# Reading a nanobody interface with a lettuce barrel protein

The target was an RlpA-like double-psi beta-barrel domain-containing protein from Lactuca, possibly a single domain of it.

Target sequence: MTQPTIIVLILFSLLITNAKSRGKNVTPEQHVSKRLLLGLANITQAPMTISSFEKGGDGGAPSACDGKYHSNSEYIVALSTKWYNHGQRCFDYIDIYYHDKSAKAMVIDECGSKDCPDNIVVASKAIWVFLQVPHSEWGETVITWSVPI

Starting nanobody (VHH): EVQLLESGGGEVQPGGSLRLSCAASGFTVSGYLMSWYRQAPGKQREWVSTILPGGITYYAESVKGRFTISRDNAKNTLYLQMSSLRAEDTAVYYCARKVRGGPVVSGLLSNFVWGQGTLVTVKP

Folding the sequences together gives this model.
């Protein structure tokens, strides 16, 4: 008997993550069940804002993970301090979901508590363009994000 | 070929000190996020300390003020200086390099290249 639960649980978890749940994974058919469980454990709703990671941009200092500026054409994010987790998220990818679209972005920076609310994702222009966020929402919109499967 | 070789573990009395070393080959330590982790018997591997490419350091609360992470770029070696050791510091200590542009599947084992570990025993 195959285990169809990975894909079904991921679809189920999209409904559940609107309720701001927390918490916390197998083979080709079991792969569906494992991905769904990981999605449920790791899907997080958050505000997403926009900032420049370039020298001279509104993001300011070089990115904390590597001490360098980055092009706004890169698929990169800064995470608020709790999610940045003492640099342990540096160079991880995350998946960002907006309606029926998703983008994979690399964590390159911290948005520190002095400069950022808790529980926020700051994304480059490239992410906003790729997700096709309407210009009326540019500045801040609501997304969900997860670690990739 | 990327390799991480830990050394410097051993037995020590409470309050004592040890310096762990991690000799790296196949990459330059200063270009990567480098960490120490430890695993006590029957427990999950836990984070101890991290040094970023730019030199920023972070410590777990349980070791802050007692342990110091550093690196010697000329010797391509990561260090953990441990002092004021306690019985609860007994563990196998692992050197770890963060994978860049890493795999799709997120997890502790897949996000790092690991050394084989060095045992630190703090006698009761």
């Amino acid at each position: 008997m195959t285990q169809p639960t990975i894909i079904v649980l991921i679809l189920f978890s999209l409904l559940i993550t609107n309720a701001k749940s927390r918490g916390k994974n197998v083979t080709p058919e079991q792969h569906v069940s494992k991905r769904l469980l990981l999605g449920l454990a790791n899907i997080t709703q958050a505000p997403m804002t926009i900032s420049s990671f370039e020298k001279g941009g509104d993001g300011g200092a070089p990115s904390a993970c590597d001490g360098k500026y980055h092009s706004n054409s890169e698929y990169i994010v800064a995470l608020s301090t709790k999610w940045y987790n003492h640099g342990q998220r540096c160079f991880d990818y995350i998946d960002i979901y907006y309606h029926d679209k998703s983008a994979k972005a690399m964590v390159i920076d911290e948005c520190g508590s002095k400069d950022c609310p808790d529980n926020i994702v700051v994304a480059s222009k490239a992410i906003w363009v790729f997700l096709q966020v309407p210009h009326s929402e540019w500045g801040e919109t609501v997304i969900t994000w997860s670690v990739p499967i | 070929e990327v390799q991480l070789l830990e050394s410097g573990g051993g037995e020590v009395q409470p309050g004592g000190s040890l310096r762990l070393s991690c000799a790296a080959s196949g990459f330059t330590v200063s270009g990567y996020l480098m960490s120490w982790y430890r695993q006590a018997p029957g427990k999950q591997r836990e984070w101890v300390s991290t040094i970023l490419p730019g030199g920023i350091t972070y410590y777990a609360e349980s070791v802050k003020g007692r342990f110091t992470i550093s690196r010697d770029n000329a010797k391509n070696t990561l260090y953990l200086q441990m002092s004021s050791l306690r019985a609860e510091d007994t563990a196998v200590y692992y050197c770890a390099r963060k994978v860049r542009g890493g795999p799709v599947v997120s997890g502790l084992l897949s996000n790092f290249v690991w050394g084989q570990g060095t045992l630190v025993t703090v006698k009761p």

The site centred on the target stretch from Y84 to D92, a loop running from a helix into a strand. Residues are numbered sequentially along each chain, with no antibody scheme. From the binder's framework, Y37 hydrogen-bonded to target Q88 and W47 lay against target H86 and Q88. Binder L33 in CDR1 and P53 in CDR2 met target F91, while binder L52 rested on target C65 and C90. Binder Y58 in CDR2 and K98 in CDR3 added polar contacts.

Every structure and outcome here came from computational prediction, and none was checked by experiment. Each design was built on, and compared with, the best one so far, called the incumbent.

## CDR2 and the target's central loop

Y58N ranked worse than the start. The tyrosine had lain against target Y84 and H86 and hydrogen-bonded to Y84. Asparagine was probably too short to do both jobs, although the variant could not be placed reliably on the target.

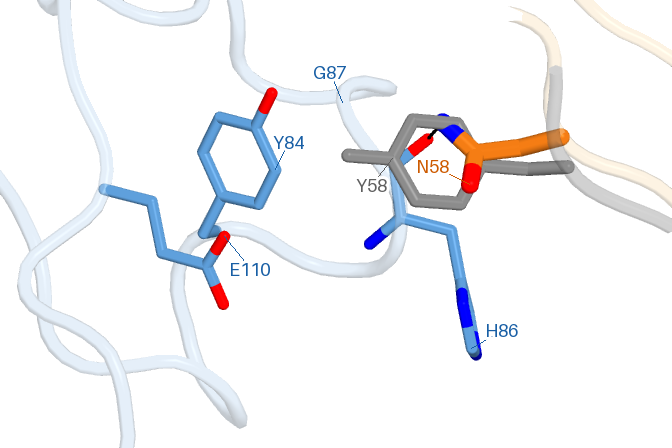
Y58N beside target Y84 and H86, with the old side chain gray, the new one orange and target residues blue. Here and below, any dashes link polar atoms that lie close in one sampled model; the text follows the consensus of the predictions, so the two can differ.

With P53F+K98T, predicted affinity fell. Binder P53 had touched target F91, and K98 had made a salt bridge to target D92 and a hydrogen bond to the Q88 backbone. Threonine lacks lysine's charge and reach, but the new geometry was uncertain and either substitution could have been responsible.

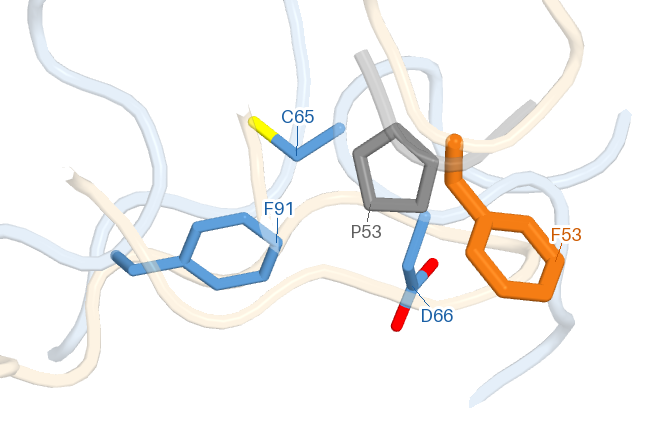
P53F laid onto the earlier pose, near target C65, D66 and F91.

L33T+Y58N+V105S scored below the start. It shortened both the leucine against target F91 and the tyrosine against target Y84 and H86, whereas binder V105 had had no stable partner. No dependable complex emerged, and Y58N had already been unfavorable alone.

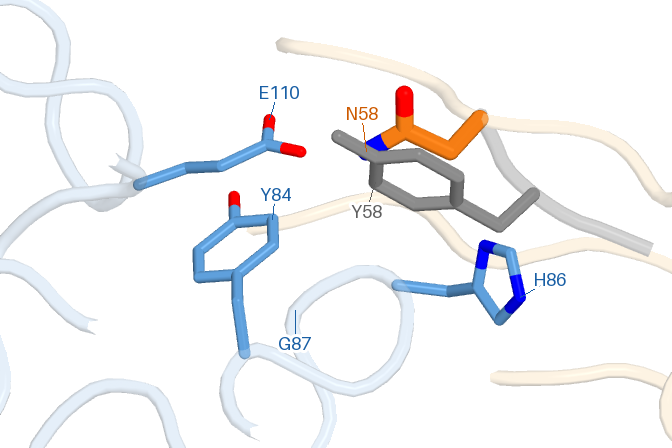
Y58N with target Y84, H86, G87 and E110.

Y58T+V104Y+N111R was less likely to bind, by the model. Binder V104 had only grazed target P148, and N111 had held no consistent contact. Losing the Y58 ring was a plausible cause, but with the binding mode unresolved, the bulkier CDR3 residues could not be excluded.

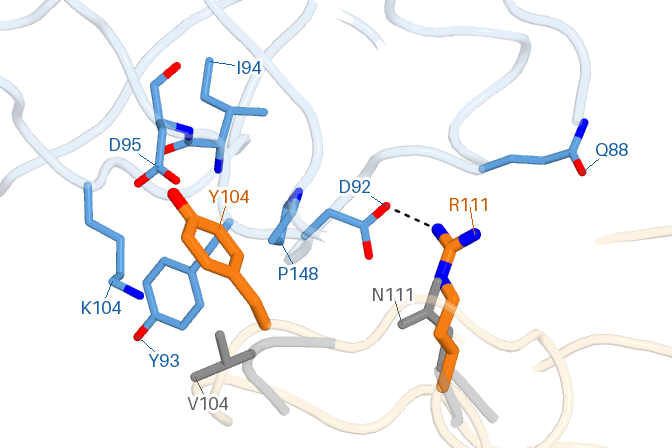
V104Y and N111R near target D92, Y93, I94 and P148.

L52M+P53I ranked far better and became the incumbent. Methionine kept the contact with target C65 and exchanged C90 for G87. Isoleucine kept target F91 and also reached D66. Elsewhere, binder L33 gained target G87 and C90, and binder V104 gained target I94. The pair seemed to seat the nanobody more snugly, though neither substitution could be credited separately.

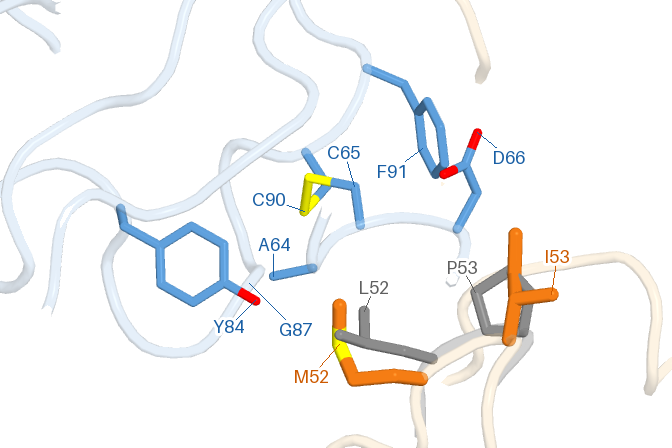
L52M and P53I against target C65, D66, G87 and F91.

## CDR2, CDR3 and the rim of the site

Predicted affinity rose with M52L+I56R+V105D, and all three were carried forward. The restored leucine only brushed target C65, G87 and their neighbors, where methionine had packed more closely. Binder positions 56 and 105, previously without steady partners, now made light contact: R56 with target E110, and D105 with target R35 and P148. Binder V104 also gained target D95. Each new charge lay near an opposite one, which suggested an electrostatic benefit.

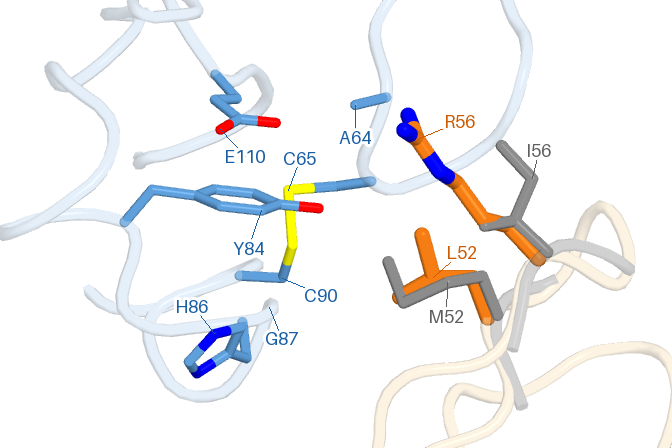
M52L and I56R with target C65, Y84, G87 and E110.

R100P+D105S scored far below the incumbent. Binder R100 had leaned on target F91, and D105 had sat near target R35. The variant had no trustworthy placement, but proline may have constrained CDR3, while serine gave up a complementary charge.

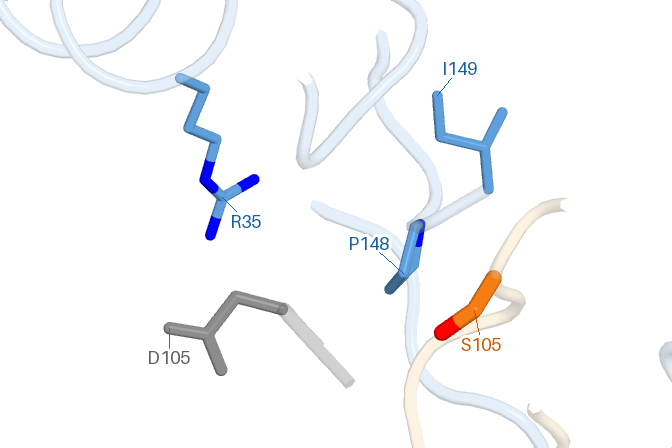
D105S laid onto the earlier pose, beside target R35, P148 and I149.

Y58N, applied to this incumbent, ranked far worse. Asparagine still touched target H86 and hydrogen-bonded to its backbone, but both the packing and the hydrogen bond with target Y84 disappeared. Closer contact between binder D105 and target R35 did not compensate. The result pointed to target Y84 as an important partner.

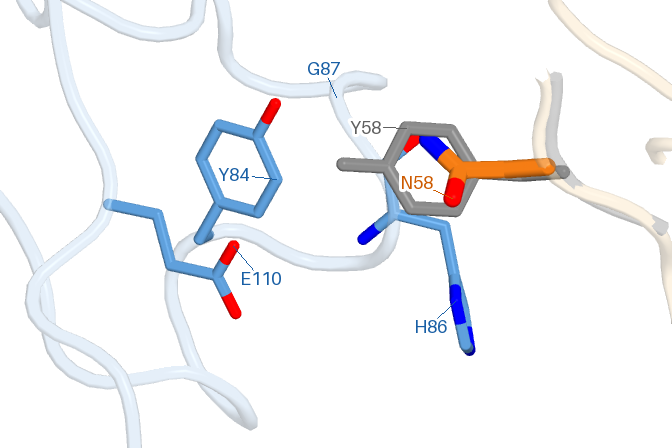
Y58N alongside target Y84, H86 and G87.

With I53V+G107I+N111R, predicted affinity fell sharply. Binder I53 had spanned target D66 and F91, G107 had skimmed target P148 and I149, and N111 had by now formed a hydrogen bond to target D92. Reduced packing, crowding at the glycine or loss of that bond could each have mattered, and the predicted complex was too uncertain to tell them apart.

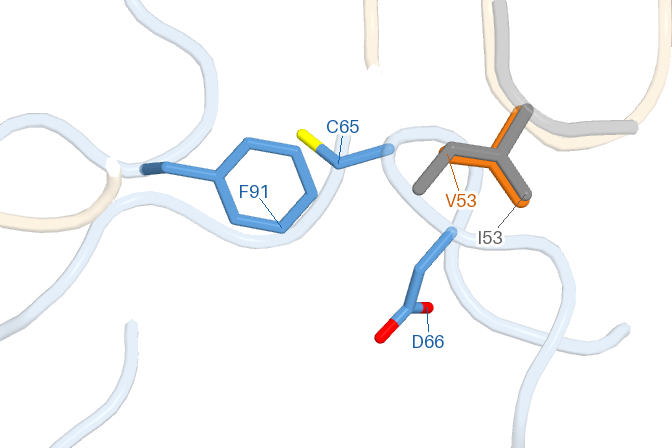
I53V near target C65, D66 and F91.

Y58M was much less likely to bind, by the model. Methionine preserved packing with target Y84 and H86 but lost the hydrogen bond to Y84, and binder V104 shifted from target K104 to S146. Nonpolar contact alone seemed insufficient at position 58, which apparently needed tyrosine's hydroxyl, its flat ring or both.

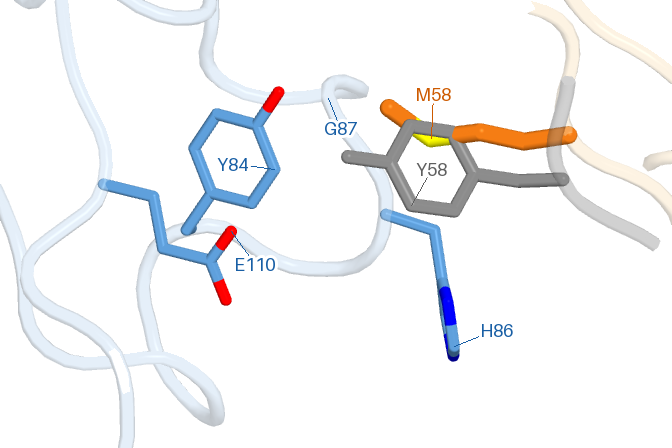
Y58M beside target Y84 and H86.

L33W+L52I ranked far below the incumbent. Binder L33 had fitted against target G87 and C90, with L52 lightly touching the adjoining surface. A large indole or a beta-branched side chain may have fitted poorly so near the target loop, although no reliable structure showed this.

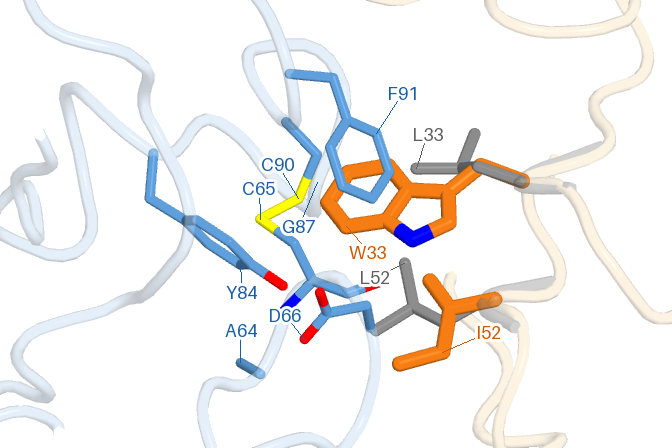
L33W and L52I laid onto the earlier pose, near target C65, G87, C90 and F91.

Y58V+S106P brought a large drop in predicted affinity. Valine offered neither the ring nor the hydroxyl that Y58 had presented to target Y84, and proline restricted the backbone where S106 had grazed target P148. The new contacts were undetermined, but the outcome agreed with the other replacements of Y58.

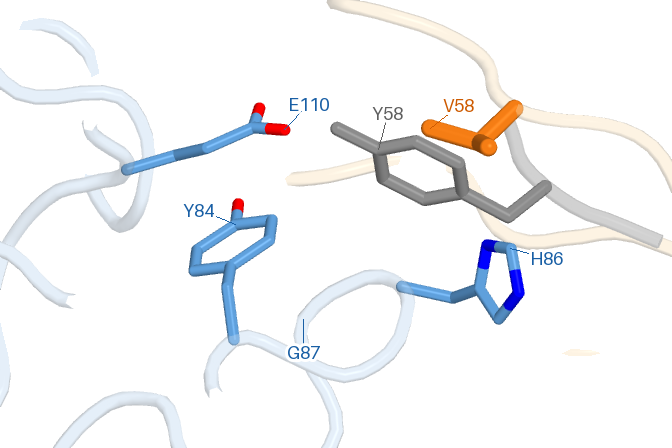
Y58V with target Y84, H86, G87 and E110.

## CDR3 and the target strand from F91 to I94

V104I scored above the incumbent and replaced it. Valine had contacted target Y93, D95 and K104. Isoleucine instead nestled among target R89, D92, I94, W145, S146 and P148, and its backbone hydrogen-bonded to target R89 and to the backbone of target Y93. Binder G102 also gained a backbone bond with Y93. One extra methylene group thus appeared to reseat the loop, with fuller side-chain packing supporting main-chain pairing along the target strand.

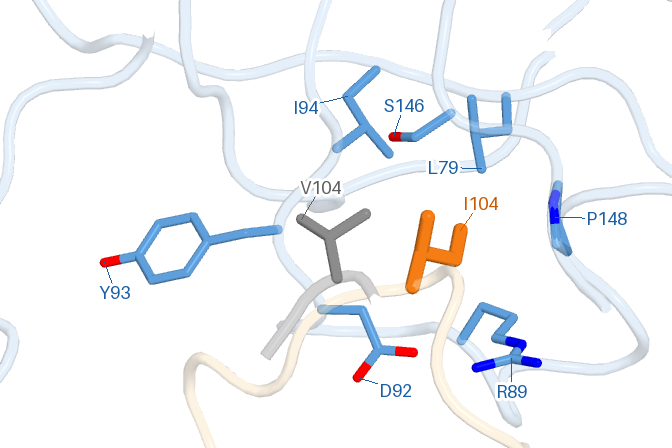
V104I with the old binder laid onto the new pose, among target R89, D92, Y93, I94, S146 and P148.

I53H+V99F ranked far worse. Binder I53 had covered target D66 and F91, while V99 had lain at the fringe of target F91 and D92. Two rigid rings may have crowded the surroundings of F91, but the model found no convincing arrangement to inspect.

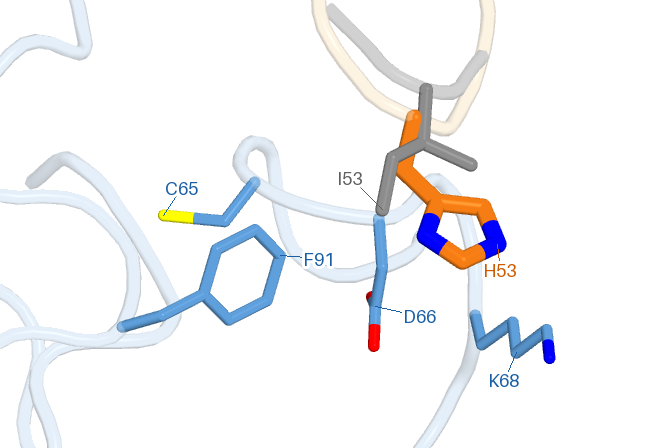
I53H near target C65, D66, K68 and F91.

Predicted affinity dropped steeply with R100K+G101Y. Binder R100 had rested on target F91, and G101 had bonded to that residue backbone to backbone. Lysine preserved the charge but not arginine's flat guanidinium group, and tyrosine may have obstructed the close approach that glycine allowed. Both explanations remained conjecture without a secure pose.

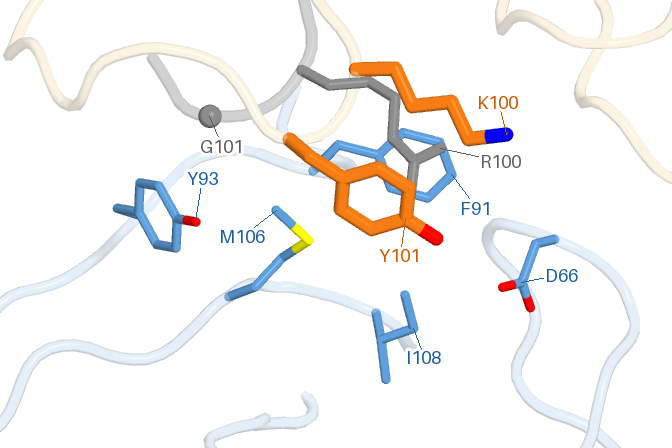
R100K and G101Y laid onto the earlier pose, near target D66, F91, Y93 and M106.

## The patches around target C65 and R35

L52H scored far below the incumbent. Leucine had made only glancing contacts with target A64, C65, Y84, G87 and C90, which hardly explained so large a loss. The variant's placement was unclear, but a polar ring may have been poorly tolerated in this mostly nonpolar space.

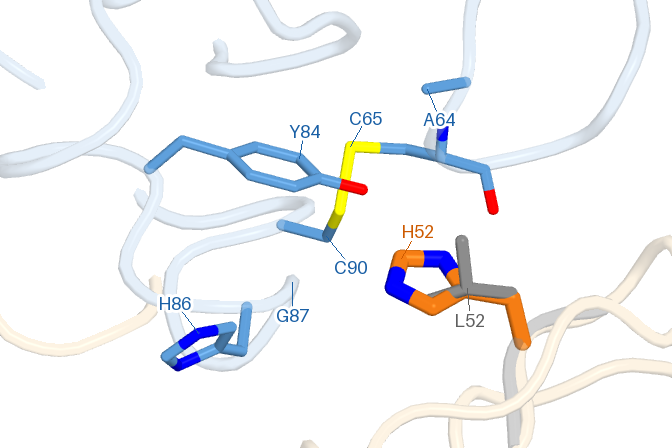
L52H laid onto the earlier pose, among target A64, C65, Y84, G87 and C90.

I53K made binding much less likely, by the model. Isoleucine had packed against target D66 and F91, and although lysine might have paired with the aspartate, no credible complex resulted. The position seemed to reward compact hydrophobic packing more than an opposite charge.

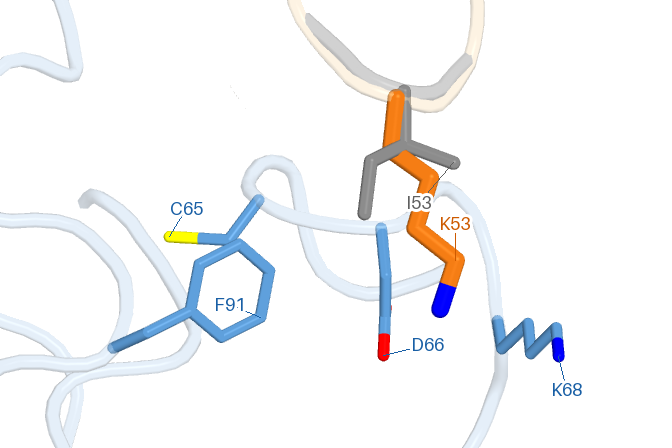
I53K laid onto the earlier pose, beside target D66, K68 and F91.

D105L ranked worse than the incumbent. Aspartate had formed a salt bridge with target R35 and touched target A41, S146 and I149, of which leucine retained only S146. Neighboring binder I104 also lost its backbone bond to target R89 and its contact with target D92. The charge pair therefore seemed to help hold this stretch of CDR3 in place.

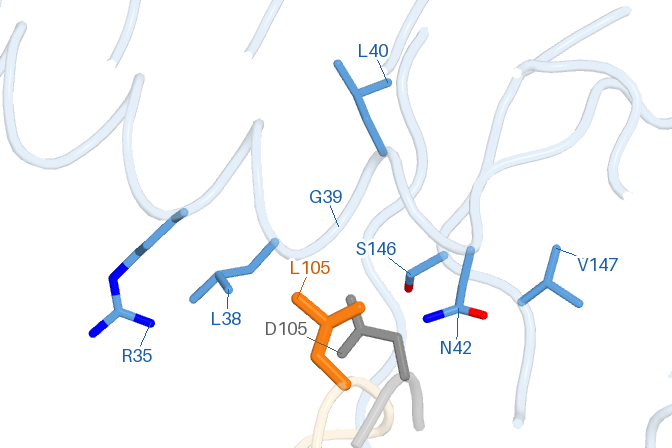
D105L near target R35, L40, N42 and S146.

## The interface as a whole

The best design overall carried P53I+I56R+V104I+D105D, with position 52 returned to leucine. It ranked far better than the start, and its interface was predicted with confidence.

Final sequence: EVQLLESGGGEVQPGGSLRLSCAASGFTVSGYLMSWYRQAPGKQREWVSTILIGGRTYYAESVKGRFTISRDNAKNTLYLQMSSLRAEDTAVYYCARKVRGGPIDSGLLSNFVWGQGTLVTVKP

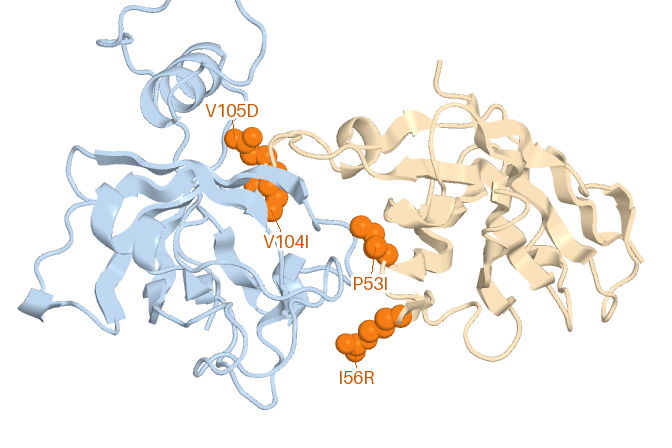
The whole final complex, with the target pale blue, the binder pale orange and side chains that differ from the start as orange spheres.

Around the target's central loop, the predictions favored tyrosine at binder position 58, packing against target Y84 and H86 while hydrogen-bonding to Y84. They also favored aliphatic side chains nearby: isoleucine at 53 against target D66 and F91, and leucine, or perhaps methionine, at 52. Binder L33, Y37, W47 and L108 completed this surface, though their individual contributions were not isolated. Nor was that of binder R56.

In CDR3, the predictions favored isoleucine at 104, tucked against target I94, W145 and P148, and aspartate at 105, facing target R35. The best design also kept glycines at 101 and 102, paired with the backbone of the target strand, and K98 and N111 as polar partners for target D92.

The clearest changes to avoid, each tested alone, were asparagine or methionine at binder position 58, histidine at 52, lysine at 53 and leucine at 105. Prolines and bulky aromatics in CDR3 also appeared only in lower-ranked designs, but always alongside other substitutions, so the predictions argued against them less directly.